# Nanobody design against a Bacillaceae ubiquinone biosynthesis O-methyltransferase

Target, the methyltransferase or possibly one domain of it: MVYNKMAGVYDRFMENAPYDQWTSFTKELLTIYQPNPNAIIDLGCGTGQITLLLAKLGFEMTGVDFASDMLSIAQQRASEENIAVQWIQQDLNALETGKTYDVAISYCDVMNYITKEDELQQVFSNVYQTLSKEGLFLFDVHAISYVENDLQDNTFSEMYEDMGYVWFCDAGTYHGEMYHDMTFFVKDKEQYERFDEQHHQRTFPTKDYLTWLRNVGFDIIGICSDFDTTFISPEQADQSQRIFIICRK

Starting nanobody (both chains are numbered sequentially): QVQLQESGGGLVQPGGSLRLSCAASGLSGGLGRASWYRQAPGKERELVATTSPNGVYTQYADSVKGRFTISRDNAKNTVSLQMNSLKPEDTAVYYCNLQVVRFGGPDDYWGQGTQVTVSS

Predicted starting complex, target first:
């Protein structure tokens, strides 16, 4: 199974990702806008790295992902650290957990995997329904200028002592659309094992996200970029790399 | 491990030219987004010029358009800033910035800066 092997490879390549920055960002904003939340849901939690960091801070966490092999790694990681987290396998298009949460987060450009406007608005509506009154939704996406100027039609590669990758990013038909063709090499004893992945993402201008969130019923608290908790305009956000949108039911 | 070293600064008369160079070491691939910033005494650091990883997209501060040209040589891991028709207000410390695109998110690197002084 391609996803089973890739889930373990993903963690190795993401080992040095700045997960602490997501955690610190979240803690700071919750202190101001949703102090003492009863329950937090992590939408698109992957292997649970951010989920578990927040659980260690004392938050009651639920992690949602559609990939069962990702959740298996997340559950194993939680078990090894003696941390109780509820893991739910669901597609965000059909999100239904049977309870409400005070905070929903969706980090690491998970929302960019939803490439159709109507599907994204359906996911926003599902998130709205899963939140308690005055609940917060925080998520990040790639900024439109970063995608169009830095990522599209470029090739990226790195080679470390025991692993490496080649990553082609091709523009699609729509603005902000990307097709990622990735080849990973992981050393196993004296040989390298090759893994291939294809991903499809799309980002949108910040104004479009705000319009769709408001149409669902959210109030916009603020927009941040690149882990800075200072609020900025949609125009400034479009010129950044990673945009965080903070909104309230 | 990634280190940026600027060179090419110095003292020049108004109307003169200088070429700044930024050499990157410790990279395993291309440079990523490369930029030149400058900071004059008592002022905030400001963007001067930027170029995308493949060099196709470039952008300049209004104050330098038509006078400065950013270029890159990805085979040598260098970024250059050609500065023509220099003015006293261009006097500043110039910094090289490299934003490397990586799986897991970009990494941001800065050089230590090179002084440019435009004076009679």
């Amino acid at each position: 199974m391609v996803y089973n092997k890739m889930a373990g490879v993903y963690d190795r390549f993401m080992e040095n990702a700045p997960y602490d920055q997501w955690t610190s960002f979240t803690k700071e904003l919750l202190t101001i806008y949703q102090p003492n939340p009863n329950a937090i849901i992590d939408l698109g939690c992957g292997t649970g790295q951010i989920t578990l960091l927040l659980a260690k801070l004392g938050f009651e966490m639920t992690g949602v992902d559609f990939a069962s092999d990702m959740l298996s790694i997340a559950q194993q990681r939680a078990s090894e650290e003696n941390i109780a987290v509820q893991w739910i396998q669901q597609d965000l298009n059909a999100l239904e957990t049977g309870k409400t949460y005070d905070v929903a987060i969706s980090y690491c450009d998970v929302m960019n995997y939803i490439t159709k406007e109507d599907e994204l608005q359906q996911v926003f509506s599902n998130v709205y329904q899963t939140l308690s009154k005055e609940g917060l939704f925080l998520f990040d996406v790639h900024a439109i200028s970063y995608v169009e100027n830095d990522l599209q039609d470029n090739t990226f590669s790195e080679m470390y002592e025991d692993m490496g990758y080649v990553w082609f990013c091709d523009a699609g038909t729509y603005h902000g659309e990307m097709y990622h063709d990735m080849t990973f090499f992981v050393k196993d004893k004296e040989q390298y094992e090759r893994f291939d992945e294809q991903h499809h993402q799309r980002t949108f201008p910040t104004k479009d996200y705000l319009t769709w969130l408001r149409n669902v019923g959210f109030d916009i608290i603020g927009i941040c970029s690149d882990f800075d908790t200072t609020f900025i305009s949609p125009e400034q956000a479009d010129q950044s790399q990673r945009i965080f949108i903070i909104c309230r039911k | 491990q990634v280190q940026l070293q600027e060179s090419g600064g110095g003292l020049v008369q108004p109307g003169g030219s200088l070429r700044l160079s930024c050499a990157a070491s410790g990279l395993s691939g291309g440079l990523g987004r490369a930029s030149w910033y400058r900071q004059a005494p008592g002022k905030e650091r400001e963007l001067v010029a930027t170029t995308s990883p493949n060099g196709v997209y470039t952008q300049y501060a209004d104050s330098v358009k038509g006078r400065f040209t950013i270029s890159r040589d990805n085979a040598k891991n260098t970024v250059s800033l050609q500065m023509n028709s220099l003015k006293p207000e261009d006097t500043a410390v110039y910094y090289c910035n490299l934003q490397v695109v990586r799986f897991g998110g970009p990494d941001d690197y800065w050089g230590q800066g090179t002084q440019v002084t435009v004076s009679s």

All structures and binding effects here are computed by a model, not measured.

1. The nanobody takes V101→I and G104→S, both in CDR3. V101 rests against target L151, F156 and W167, while G104 only grazes target M14, A17 and P18. The pair is predicted to strengthen binding and becomes the working design. I101 keeps the same partners, and S104 settles against M14 and A17. Slightly fuller packing at either site may explain the gain.

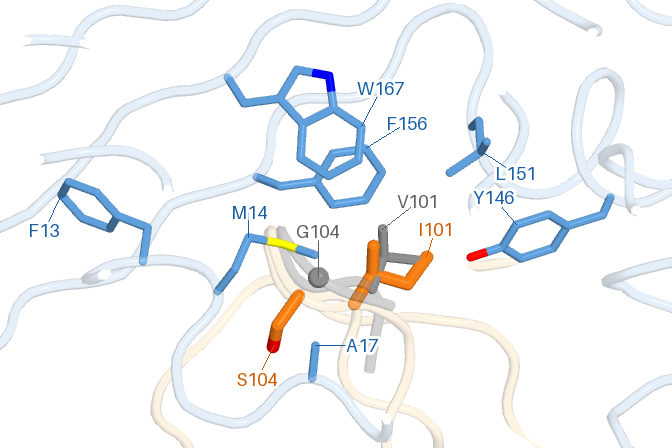
V101→I and G104→S near target M14, A17, L151, F156 and W167, with old side chains gray, new ones orange and target residues blue. Only one of the repeated predictions is pictured each time, with dashes for its possible hydrogen bonds; the description keeps to bonds found in a majority of the models.

2. This trial combines G29→F in CDR1 with S104→F. G29 brushes target S157 and E158, and S104 meets target M14 and A17. The score is essentially unchanged, so the working design stays. F29 finds no lasting partner, while F104 adds target N16. Contacts elsewhere come and go, perhaps cancelling out.

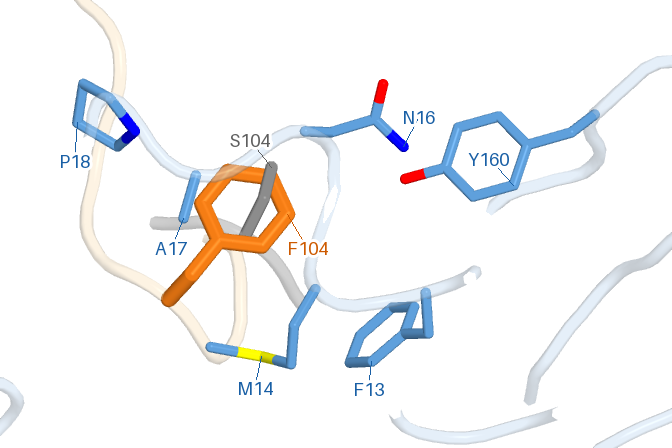
S104→F with target M14, N16, A17 and P18.

3. The swaps are G30→V, I101→R and S104→V. G30 skims target F156 and S157, I101 occupies the target's L151/F156/W167 patch, and S104 touches target M14 and A17. The variant is expected to be a much weaker binder and is dropped. The model cannot place it reliably. A charged arginine in a hydrophobic patch is a plausible cause, though either valine could contribute.

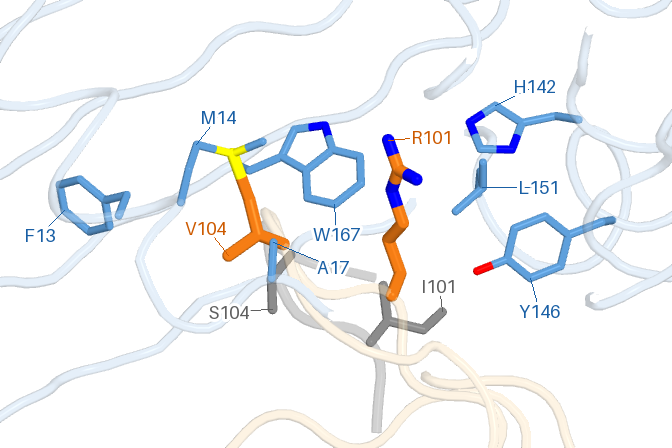
I101→R and S104→V with target M14, A17, Y146, L151 and W167.

4. CDR3 receives V100→L and F103→I. V100 has no regular target partner. F103 sits among target Y10, F13, M14, Y165, M182 and F184, with a backbone hydrogen bond to Y165. The result is superior by the score, and both swaps are carried forward. L100 still makes no lasting contact, and I103 gives up F13 and M14 but keeps the rest. Nanobody S28 gains a backbone hydrogen bond to target M159, and L31 and P53 meet target F156, although a few contacts elsewhere lapse. The swaps may let the loops seat better.

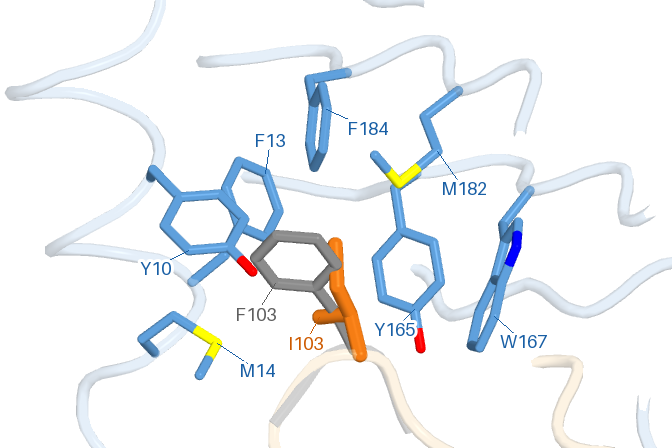
F103→I with target Y10, F13, M14, Y165, M182 and F184.

5. S28→T and G30→S in CDR1 accompany Q99→L in CDR3. S28 and G30 bond backbone to backbone with target M159 and S157, respectively, and Q99 hydrogen-bonds to target Q241. This variant is expected to be a stronger binder and becomes the working design. Both backbone bonds survive. T28 also hydrogen-bonds to target E158 and touches Y160, while S30 leans on target F156 and adds a bond to the S157 backbone. L99 now simply rests against Q241. Small hydroxyl side chains probably suit this target strand, though no swap is tested alone.

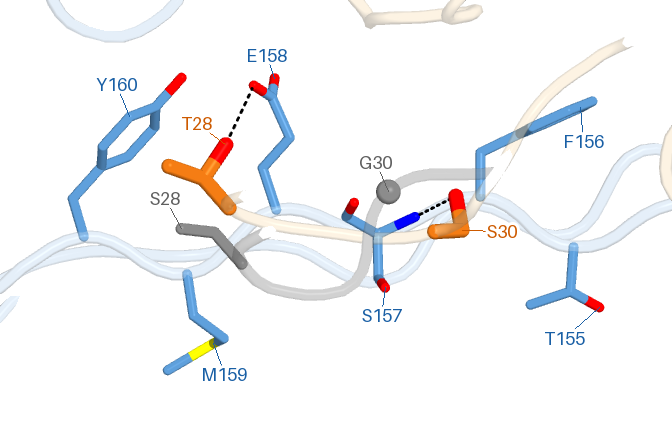
S28→T and G30→S along target F156, S157, E158, M159 and Y160.

6. G29→M and R33→H in CDR1 come with S52→D in CDR2. G29 lies lightly against target S157 and E158, R33 forms a salt bridge with target D150, and S52 grazes target N149 and D150. Predicted binding weakens sharply, and the variant is discarded. No dependable complex emerges. Removing a positive charge and adding a negative one beside D150 likely turns attraction into repulsion.

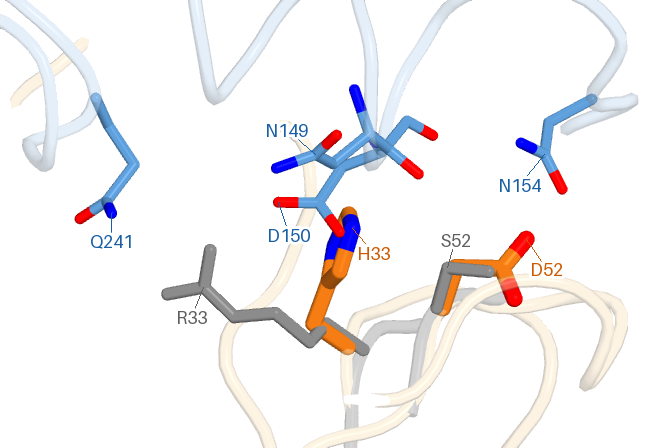
R33→H and S52→D, overlaid on the earlier design's pose, with target N149 and D150.

7. Here the swaps are S52→Y and I101→F. S52 is just within reach of target N149 and D150, and I101 by now contacts target Y146, D150, L151, F156 and W167. The pair is far inferior by the score and is not kept. Y52 lies against N149 and D150, but F101 loses W167. Nanobody P53 also parts from target N154 and F156, suggesting that one or both rings wedge the surfaces apart.

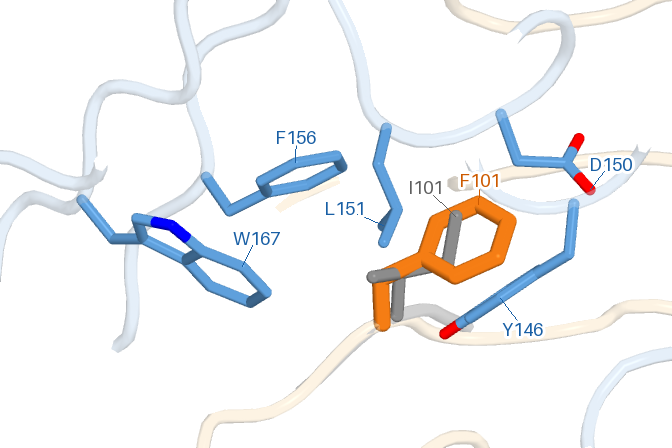
I101→F with target Y146, D150, L151, F156 and W167.

8. L31→M in CDR1 is paired with P106→T in CDR3. L31 no longer has a consistent target contact, while P106 touches target Y146 and Q241. Predicted binding is about level, and the working design stands. M31 also lacks a partner, and T106 keeps only Y146. Nanobody I103 picks up target F13, which may offset small losses.

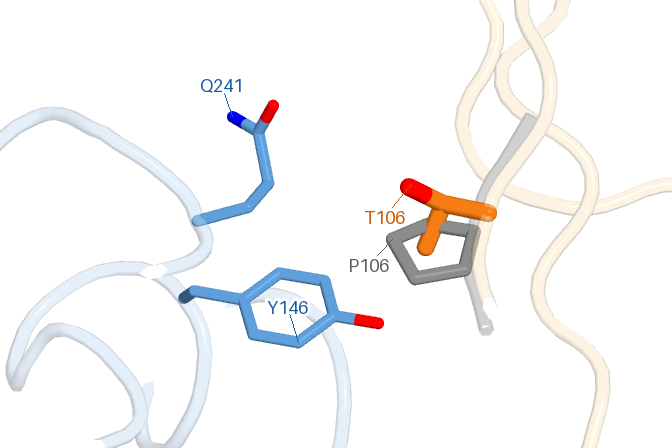
P106→T with target Y146 and Q241.

9. The trial makes G29→N and S52→G. Both old residues make only glancing contact, G29 with target S157 and E158, and S52 with target N149 and D150. The swaps are predicted to weaken binding and are left behind. N29 reaches E158, G52 remains marginal, and nanobody T28 loses target Y160. These small shifts do not clearly explain the decline.

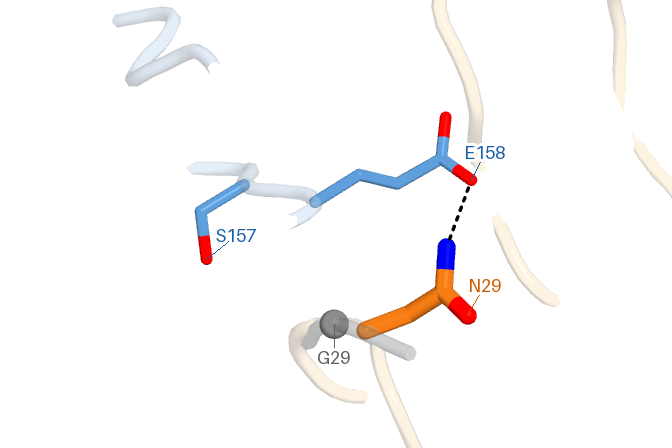
G29→N with target S157 and E158.

10. L31→M, V56→R and D107→G alter one position in each CDR. None of the old residues holds a regular target contact. The score shows no real difference, so nothing is adopted. R56 forms a salt bridge with target D153, while M31 and G107 stay unengaged. Nanobody S30 loses its hydrogen bonds to target S157, possibly cancelling any benefit from the bridge.

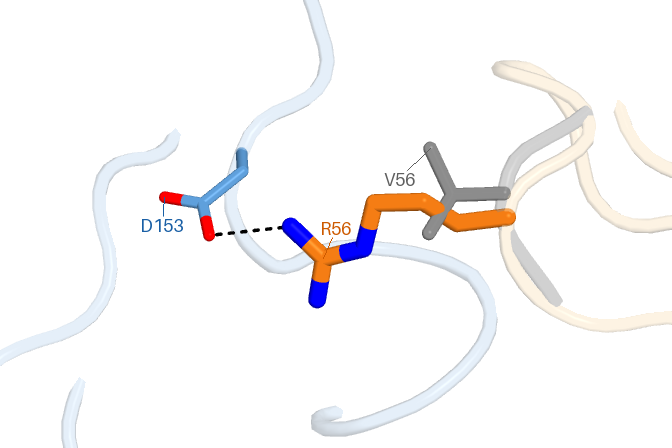
V56→R with target D153.

11. P53→I in CDR2 joins I101→K. P53 lies against target D150, N154 and F156, and I101 fills the patch around target L151 and W167. A far weaker binder is expected, and the working design is retained. I53 gains a backbone hydrogen bond to D150 but loses N154, and K101 loses target Y146 and D150. CDR2 makes new contacts with target N149, while CDR1 loses backbone bonds to target S157 and M159. As in trial 3, charge at position 101 is a suspect, though losing the rigid proline may also matter.

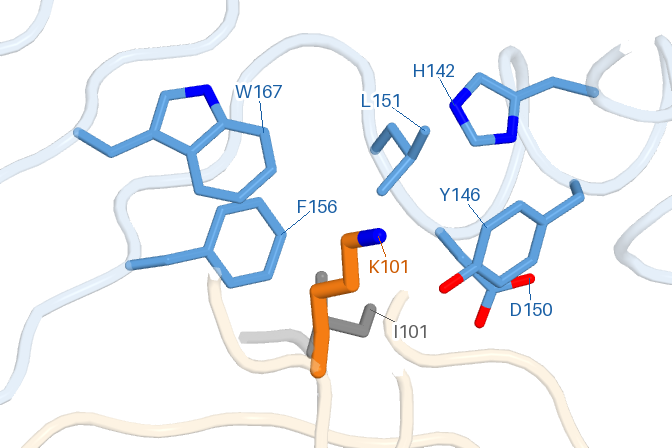
I101→K with target Y146, D150, L151, F156 and W167.

12. The nanobody takes N54→D and L99→F. N54 hydrogen-bonds to target N154 and the D153 backbone, and L99 rests on target Q241. By the score the variant is greatly inferior, and it is set aside. Its placement is too uncertain to read contacts. Aspartate lacks asparagine's side-chain hydrogen-bond donor and brings negative charge near D153, while F99 may be too bulky.

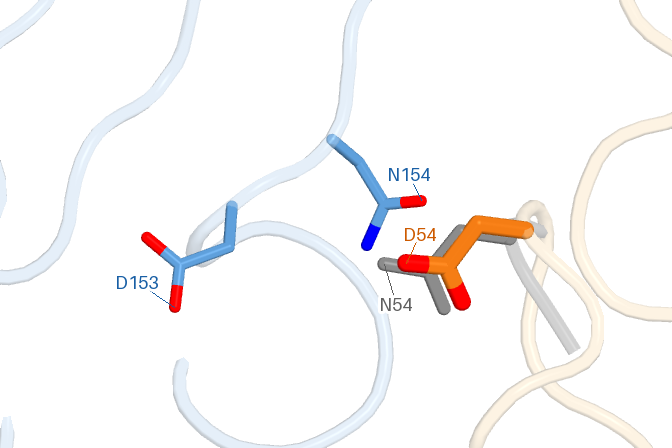
N54→D, overlaid on the earlier design's pose, with target D153 and N154.

13. N54→T is combined with I103→Y. N54 bonds to target D153 and N154, and I103 nestles against target Y165, M182 and F184. The combination is predicted to weaken binding greatly and is not adopted. T54 loses the hydrogen bonds and scarcely reaches N154. Y103 makes the same contacts as the original phenylalanine, so ring size alone is an unlikely explanation. The lost bonds or a poorly accommodated tyrosine hydroxyl seem likelier.

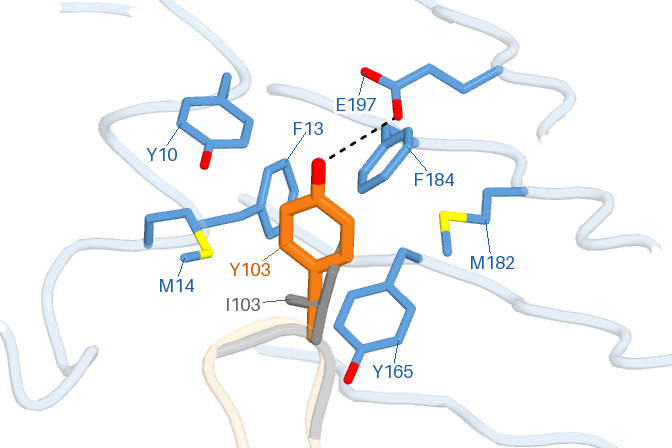
I103→Y with target Y10, F13, M14, Y165, M182 and F184.

14. The swaps are L99→K and I103→N. L99 touches target Q241, and I103 sits in the target's Y165/M182/F184 pocket. The variant is expected to bind much more weakly and is dropped. The model finds no trustworthy arrangement. Asparagine probably suits this nonpolar pocket poorly, although the new charge at position 99 could share the blame.

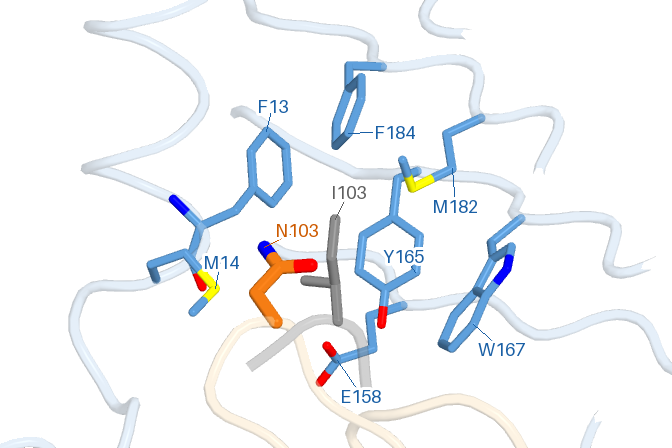
I103→N, overlaid on the earlier design's pose, with target Y165, W167, M182 and F184.

The best design overall comes from trial 5 and carries S28→T, G30→S, Q99→L, V100→L, V101→I, F103→I and G104→S. Its interface is modelled with confidence, and it is expected to be a much stronger binder than the starting nanobody.

Final sequence: QVQLQESGGGLVQPGGSLRLSCAASGLTGSLGRASWYRQAPGKERELVATTSPNGVYTQYADSVKGRFTISRDNAKNTVSLQMNSLKPEDTAVYYCNLLLIRISGPDDYWGQGTQVTVSS

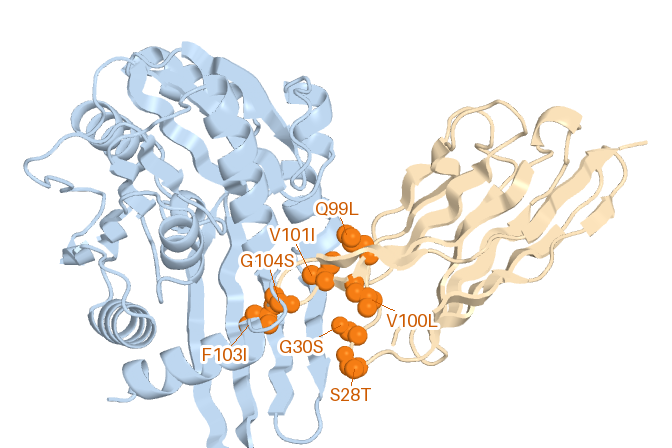
The final complex, with the target pale blue, the nanobody pale orange and side chains that differ from the start as orange spheres.

The predictions favor medium-sized aliphatic side chains in CDR3: I101 against target L151, F156 and W167, and I103 against target Y165, M182 and F184. Around them, nanobody L99 meets target Q241, R102 forms a salt bridge with target E158, and position 104 appears tolerant of size.

Elsewhere they favor polar complementarity. Small hydroxyl residues at nanobody positions 28 and 30 hydrogen-bond along target S157 to M159, R33 pairs with target D150, and N54, beside P53, bonds to target D153 and N154.

The predictions disfavor charge or an aromatic ring at nanobody position 101, polar groups at 103, lysine or phenylalanine at 99, and acidic residues facing target D150 or D153. Because swaps were always tested in groups, each of these preferences is an inference.